Researcher: The target is an RNA-binding S4 domain-containing protein from Atribacterota.

Target sequence: MRLDKYLKVTKLIKRRTQAQIACKNNRVYLNSHIAKPSSMVKVGDEIKIVSPVMMLRVKVLQIPVNNQYSDDFFDVIEQKKLEAE

Starting nanobody, numbered sequentially: ELQLVESGGGLVQAGGSLTVSCAASGFTLSSGPSGWSRQAPGKERELVAMIRRLGRTFYADTVEGRFTISRDNAKNTLYLQMNSLKPEDTAMYYCVAKTDGGYLLGFGGDNYWGQGTQVTVSG

Predicted structure:
Amino acid sequence: MRLDKYLKVTKLIKRRTQAQIACKNNRVYLNSHIAKPSSMVKVGDEIKIVSPVMMLRVKVLQIPVNNQYSDDFFDVIEQKKLEAE
Amino acid sequence: ELQLVESGGGLVQAGGSLTVSCAASGFTLSSGPSGWSRQAPGKERELVAMIRRLGRTFYADTVEGRFTISRDNAKNTLYLQMNSLKPEDTAMYYCVAKTDGGYLLGFGGDNYWGQGTQVTVSG
């Protein structure tokens, strides 16, 4: 599955266009390398998402077969700093 | 209007237990992730516990094994059971939720915050 679609379907990023922008701004890493929106995601991969105020690192547990939500698509490995809005 | 109202904070001795609660109105807690963030004086906010839409939980290393998050869907209420409390657990505890999404630190969504409830651990 494309990384931009994975991020949207798993609800890590709300919109696919926001996922594409995040990748293009070097905010998304796949297995410790800056990733493209078109990068392919597979089980066992690590995704890191960064912003000025937070970092989230997840391990891919499942690739969605359809657009149905599950809590079991990924596991959170590491997170840093949650800013109050 | 969306609201999160925390209660149950107070003064407790080290080694003691306390339950804090968060009543949600204007949305269903189980529609998205919700959790507890804490802030001690002079420190950054820390997400200590989260429960996801279908019930998967996350705990910060600093509280794992001592704190338990739960959600009562019938009461639309989030709970944090805190056991074996330490002075370093002293903080303002905030309820935080999204109306959708998969994780509280997710991008492109708004977090809703309560006003907080103070937990003070002495001894």

Modeller: All structures and binding effects discussed here are computed rather than measured.

Researcher: Does the nanobody substitution G108N raise, lower or preserve binding?

Modeller: It raises predicted binding and becomes the baseline. In CDR3, Gly108 only grazes target Lys14, and Asn108 has no steady partner, so direct contact doesn't explain the gain. The pose shifts, however, and binder Tyr103 moves from target Leu56 and Val76 to Thr10, Lys11 and Tyr69. Replacing a flexible glycine may favor a different loop shape.

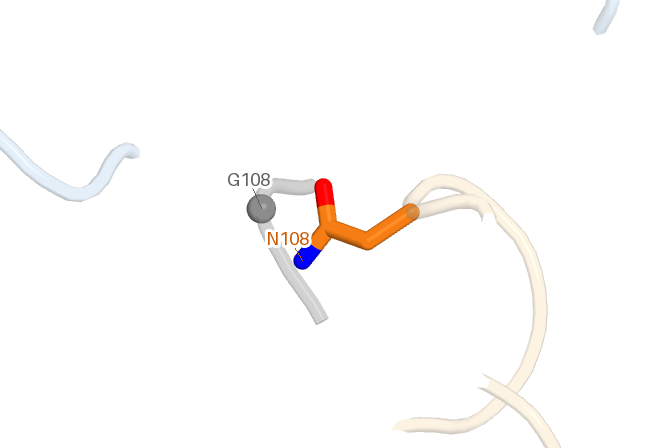
G108N with no target residue close enough to draw; close-ups show old side chains in gray, new ones in orange and target residues in blue. Only one of the repeated predictions is pictured each time, with dashes for its possible hydrogen bonds; the text follows the consensus of the predictions, so the two can differ.

Researcher: In what direction, if any, does R52S+Y103R move binding?

Modeller: Sharply downward in the prediction, with no reliable pose. In CDR2, Arg52 rests against target Asp71 and Phe74 and hydrogen-bonds to their backbone, a reach serine lacks. The binder also gives up the Tyr103 ring, so either substitution could be responsible.

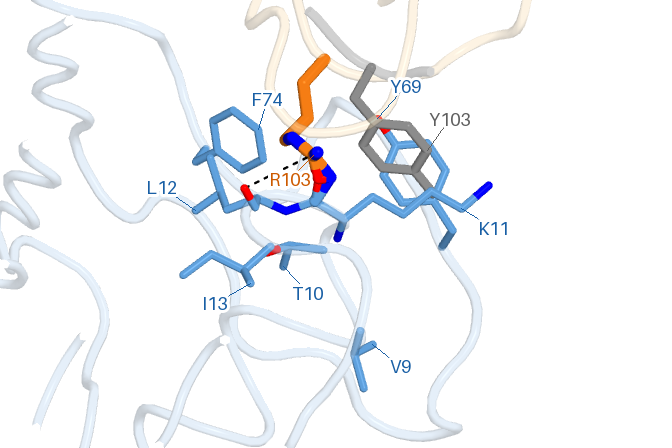
Y103R with target residues including Thr10, Lys11 and Tyr69.

Researcher: Is M50L+R52Y likely to hurt the interaction?

Modeller: Yes, it is predicted to hurt badly, leaving the binder's placement uncertain. Met50 in CDR2 only brushes target Val76 and Gln79, so I suspect the loss of Arg52 more. Tyrosine offers bulk but cannot reproduce arginine's array of hydrogen-bond donors.

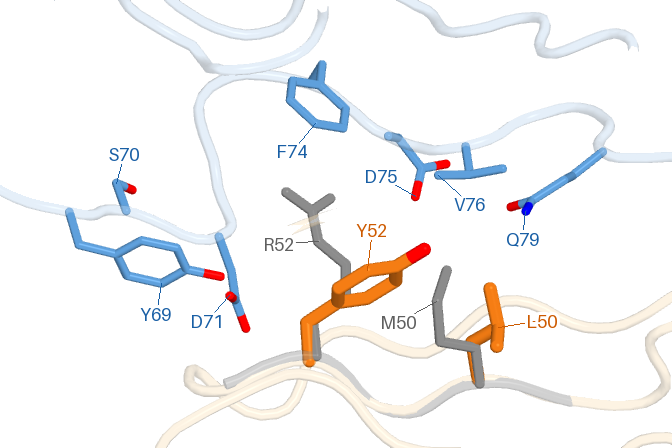
M50L+R52Y overlaid on the baseline pose, with target Asp71, Phe74, Val76 and Gln79.

Researcher: Does R56H+Y103L raise, lower or preserve binding?

Modeller: It lowers predicted binding. Arg56 in CDR2 forms salt bridges with target Asp72 and Asp75, whereas the mostly neutral histidine offers a hydrogen bond to Asp72 and still packs against Asp71. Binder Leu103 settles on target Leu56, Phe74 and Val76, away from the tyrosine's site. Lost charge pairing is a plausible cost, though the two effects aren't separated.

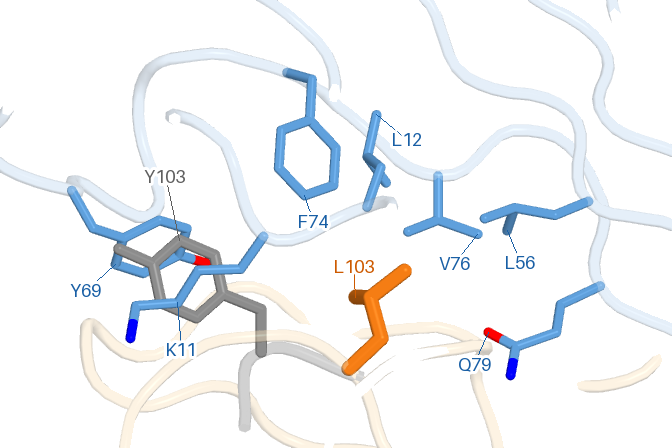
Y103L with target Lys11, Leu56, Tyr69, Phe74 and Val76.

Researcher: Which way does R52H alone move binding?

Modeller: Far downward, with no dependable modelled pose. Replacing binder Arg52 is thus enough by itself, probably because histidine is too short to make the same bonds to the backbone of target Asp71 and Phe74.

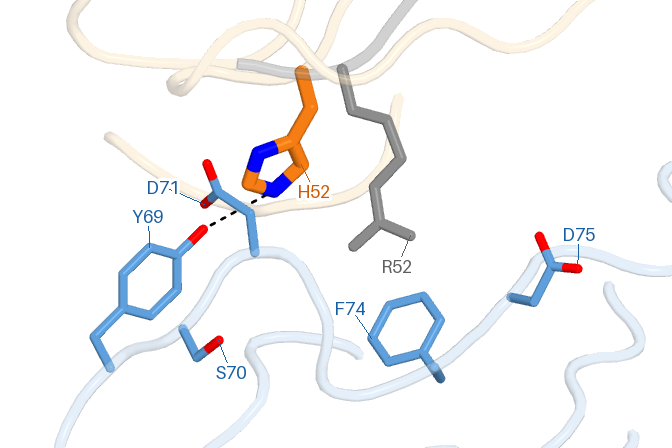
R52H with target Tyr69, Asp71 and Phe74.

Researcher: Is R52S+F58R likely to hurt?

Modeller: Yes, severely in the prediction, and no convincing complex emerges. Besides Arg52, CDR2 loses the Phe58 ring that lies against target Val76, Glu78 and Gln79. Since losing Arg52 could account for everything, this says little about position 58.

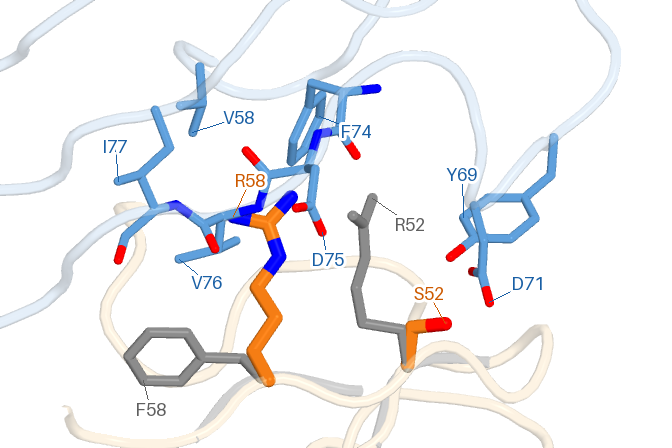
R52S+F58R overlaid on the baseline pose, with target Asp71, Phe74 and Val76.

Researcher: Does G102A+L105G raise, lower or preserve binding?

Modeller: It raises predicted binding, and both CDR3 substitutions join the baseline. Gly102 has no steady contact, while Ala102 packs against target Lys14. Leu105's backbone hydrogen bond to target Gln79 goes, and Gly105 merely skims target Met54. The pose shifts, adding backbone hydrogen bonds from binder Arg53 to target Asp71 and from binder Tyr103 to target Lys11. The added methyl group, the freer loop or both may help.

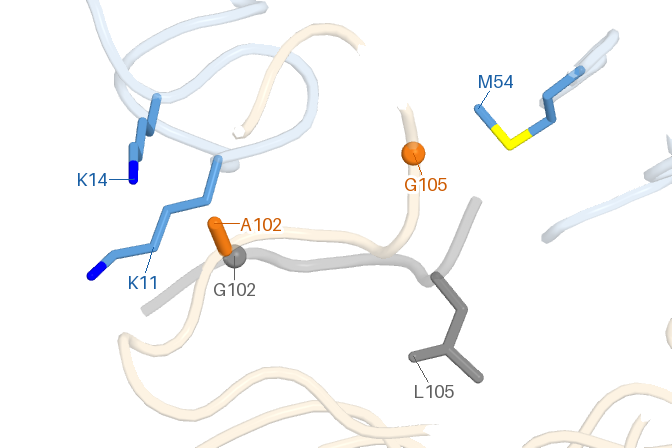
G102A+L105G with target Lys11, Lys14 and Met54.

Researcher: In what direction does K98R+L104F move binding?

Modeller: Upward, as computed, and this CDR3 pair is carried forward too. Leu104 only grazes target Met54 and Gln79, whereas Phe104 packs against target Leu82, whose backbone now pairs with that of the binder's framework Arg45. Lys98 has no steady contact, and Arg98 sits near the similarly charged target Lys14. The hydrophobic contact therefore seems the likelier benefit, though this variant cannot assign credit.

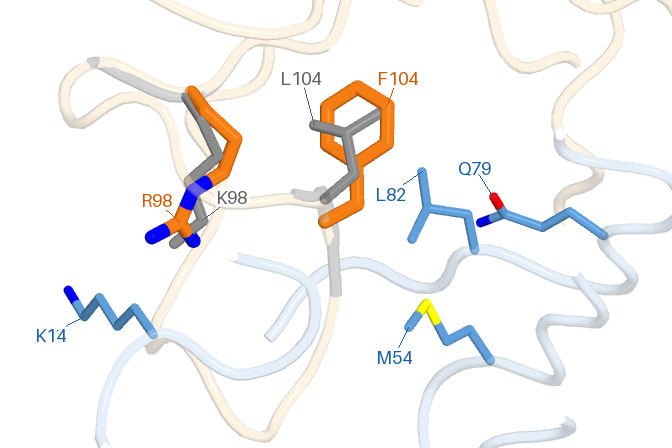
K98R+L104F with target Lys14, Met54, Gln79 and Leu82.

Researcher: Is R53S+G105Y likely to hurt the interaction?

Modeller: Yes, it is expected to. Binder Arg53 packs against target Tyr69 and bonds through its backbone to Asp71, while serine hardly reaches either. Binder Tyr105 turns a glancing contact with target Met54 into packing, but framework contacts with target Lys81 and Leu82 disappear. Those losses apparently outweigh any relief from removing a positive charge near target Lys11.

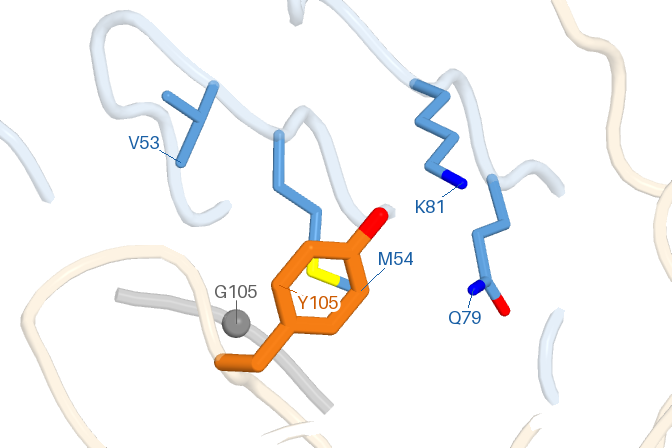
G105Y with target Val53, Met54, Gln79 and Lys81.

Researcher: Does F104G raise, lower or preserve binding?

Modeller: It lowers predicted binding greatly. Gly104 gains a backbone hydrogen bond with target Leu12, but the ring's packing against target Leu82 is gone, as is binder Arg45's bond to that residue. This suggests the ring helps hold the target's C-terminal tail against the framework.

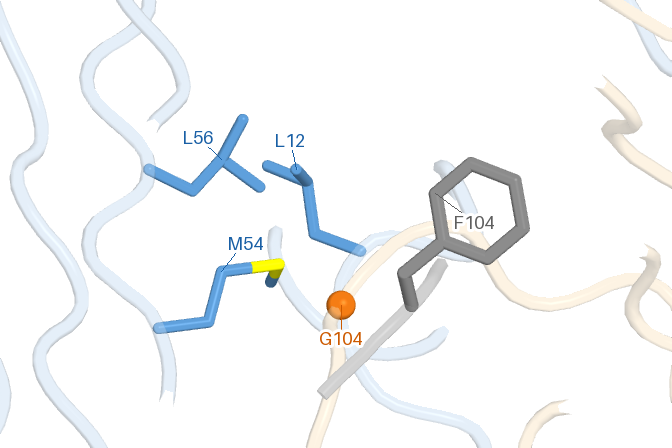
F104G with target Leu12, Met54 and Leu56.

Researcher: Which way does N108Y move binding?

Modeller: Steeply downward in the prediction. In the present baseline, binder Asn108 hydrogen-bonds to the backbone of target Leu12 and Lys14 and packs against Lys14. Tyrosine keeps no steady contact, probably because its ring cannot fit where the small amide does.

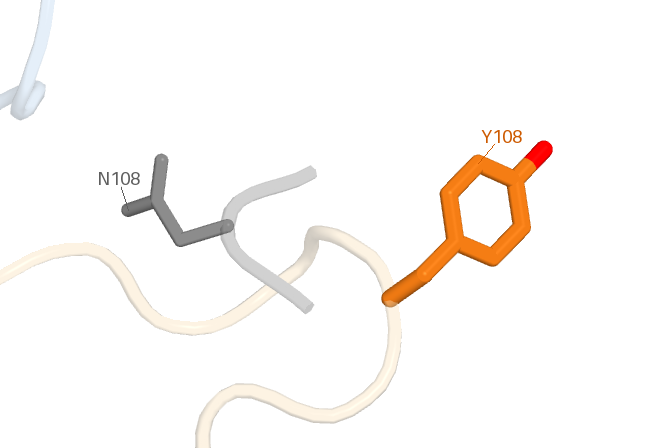
N108Y, with the old binder overlaid on the new pose.

Researcher: Is F104W likely to hurt?

Modeller: Yes, modelled binding falls, though less than with glycine. Trp104 only brushes target Met54, Gln79 and Leu82, and binder Arg45 and Val96 lose their hold on Leu82. Being aromatic seems insufficient, and phenylalanine's size may fit better.

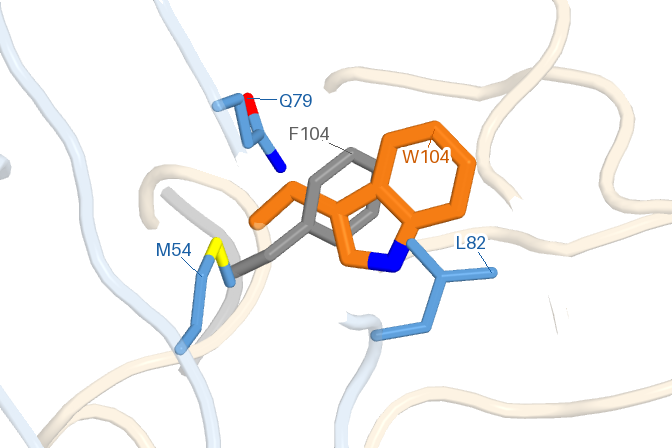
F104W with target Met54, Gln79 and Leu82.

Researcher: On this baseline, does R52H raise, lower or preserve binding?

Modeller: It lowers predicted binding greatly again, this time with an interpretable pose. His52 still packs against target Asp71 and Phe74 but lacks the hydrogen bonds to their backbone. That points to arginine's bonds, and perhaps its charge, as what packing cannot replace.

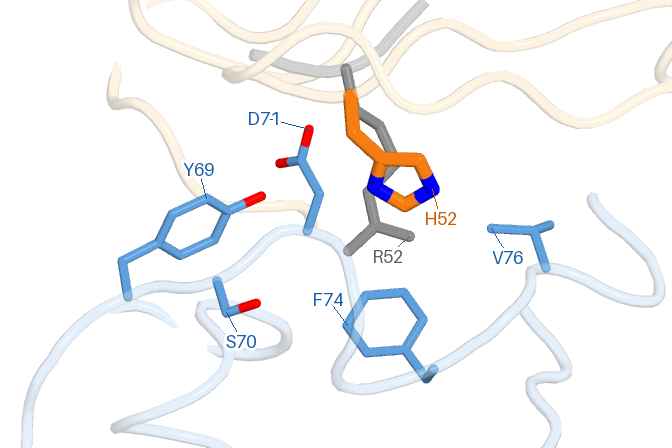
R52H with target Asp71, Phe74 and Val76.

Researcher: In what direction, if any, does N108D move binding?

Modeller: Predicted binding stays about level, so the baseline keeps Asn108. Aspartate bonds to the backbone of target Lys14 and Arg15 instead of Leu12 and Lys14, and packs against Lys14 and Gln18. Either small polar side chain appears able to engage this loop.

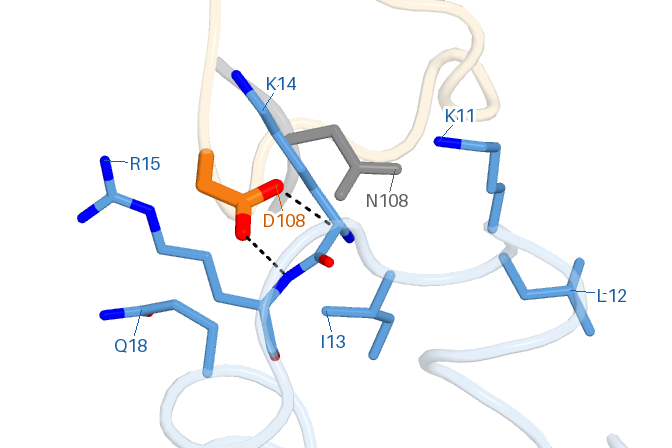
N108D with target Leu12, Lys14, Arg15 and Gln18.

Researcher: Is A102G likely to hurt the interaction?

Modeller: Yes, the computed loss is large. Alanine's packing against target Lys14 gives way to faint contacts with Lys11, Leu12 and Lys14, and framework links to target Lys81 and Leu82 are lost. This reversal isolates Ala102 as important here, perhaps for restraining the loop as well as for packing.

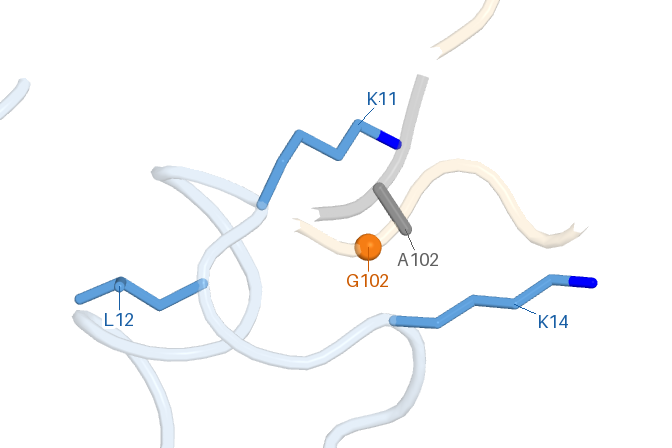
A102G with target Lys11, Leu12 and Lys14.

Researcher: Does F107I raise, lower or preserve binding?

Modeller: It lowers predicted binding sharply. Phe107 in CDR3 nestles among target Ile13, Ala22, Arg27, Ile49 and Ser51. Isoleucine finds no stable contact, and the pose shifts. Although hydrophobic, its shorter, branched shape presumably cannot fill the space a flat ring occupies.

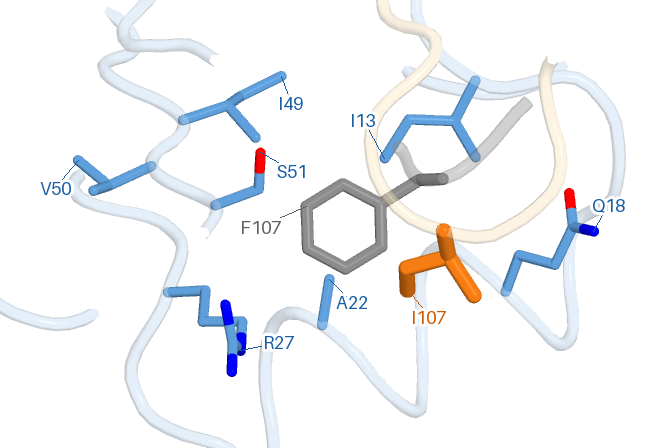
F107I with target Ile13, Ala22, Arg27, Ile49 and Ser51.

Researcher: Which way does R52T move binding?

Modeller: Far downward in the prediction, with no trustworthy pose. Threonine can donate a hydrogen bond, but it probably falls well short of the target backbone that arginine reaches at Asp71 and Phe74.

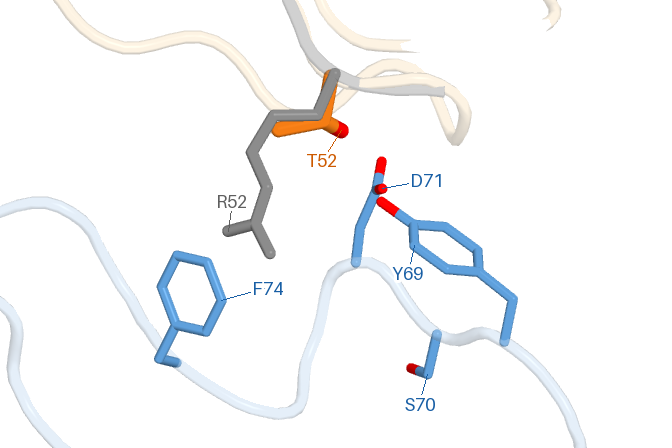
R52T overlaid on the baseline pose, with target Tyr69, Ser70, Asp71 and Phe74.

Researcher: Is R52T+F58Y likely to hurt?

Modeller: Yes, predicted binding drops heavily, and the placement is again uncertain. Tyrosine retains a ring that could lie against target Val76, Glu78 and Gln79, but it doesn't make up for R52T. Its own effect remains unknown.

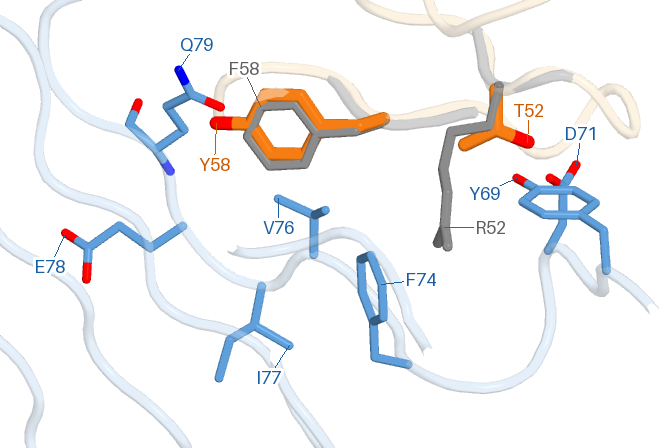
R52T+F58Y overlaid on the baseline pose, with target Asp71, Phe74, Val76, Glu78 and Gln79.

Researcher: Which variant ranks highest overall?

Modeller: The one carrying K98R+G102A+L104F+L105G+G108N. It is predicted to bind far better than the start, and its interface is modelled with confidence.

Its sequence is: ELQLVESGGGLVQAGGSLTVSCAASGFTLSSGPSGWSRQAPGKERELVAMIRRLGRTFYADTVEGRFTISRDNAKNTLYLQMNSLKPEDTAMYYCVARTDGAYFGGFNGDNYWGQGTQVTVSG

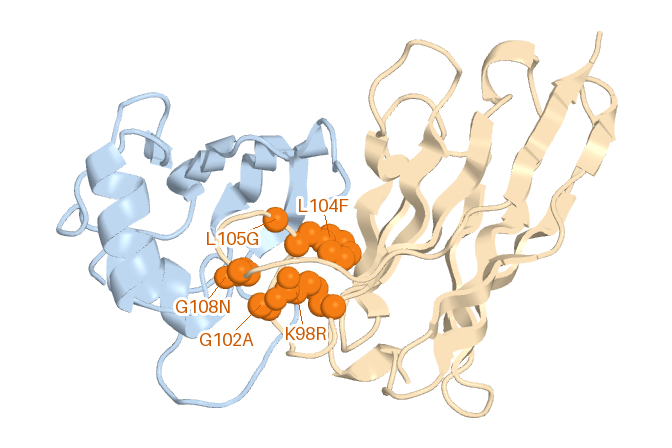
The whole final complex, with the target in pale blue, the binder in pale orange and side chains that differ from the start as orange spheres.

Researcher: What does this target want from a binder?

Modeller: In CDR2, the predictions favor Arg52 above all, bonding to the backbone of target Asp71 and Phe74. Binder Arg53, Arg56 and Phe58 support that patch, with Arg56 pairing with target Asp72 and Asp75, though none of them is varied alone.

In CDR3, they favor alanine at 102 against target Lys14, phenylalanine at 104 against target Leu82, and phenylalanine at 107 among target Ile13, Ala22 and Ile49. Position 108 suits asparagine or aspartate, bonding to the backbone around target Lys14. Binder Arg98 and Gly105 are compatible, but their separate value is unknown.

The predictions argue against replacing Arg52, putting glycine at 102 or 104, enlarging 104 to tryptophan or 108 to tyrosine, and trading the ring at 107 for isoleucine. Several lower-ranked CDR3 variants also lose framework contacts with target Lys81 or Leu82, so a loop substitution is best judged across the whole interface.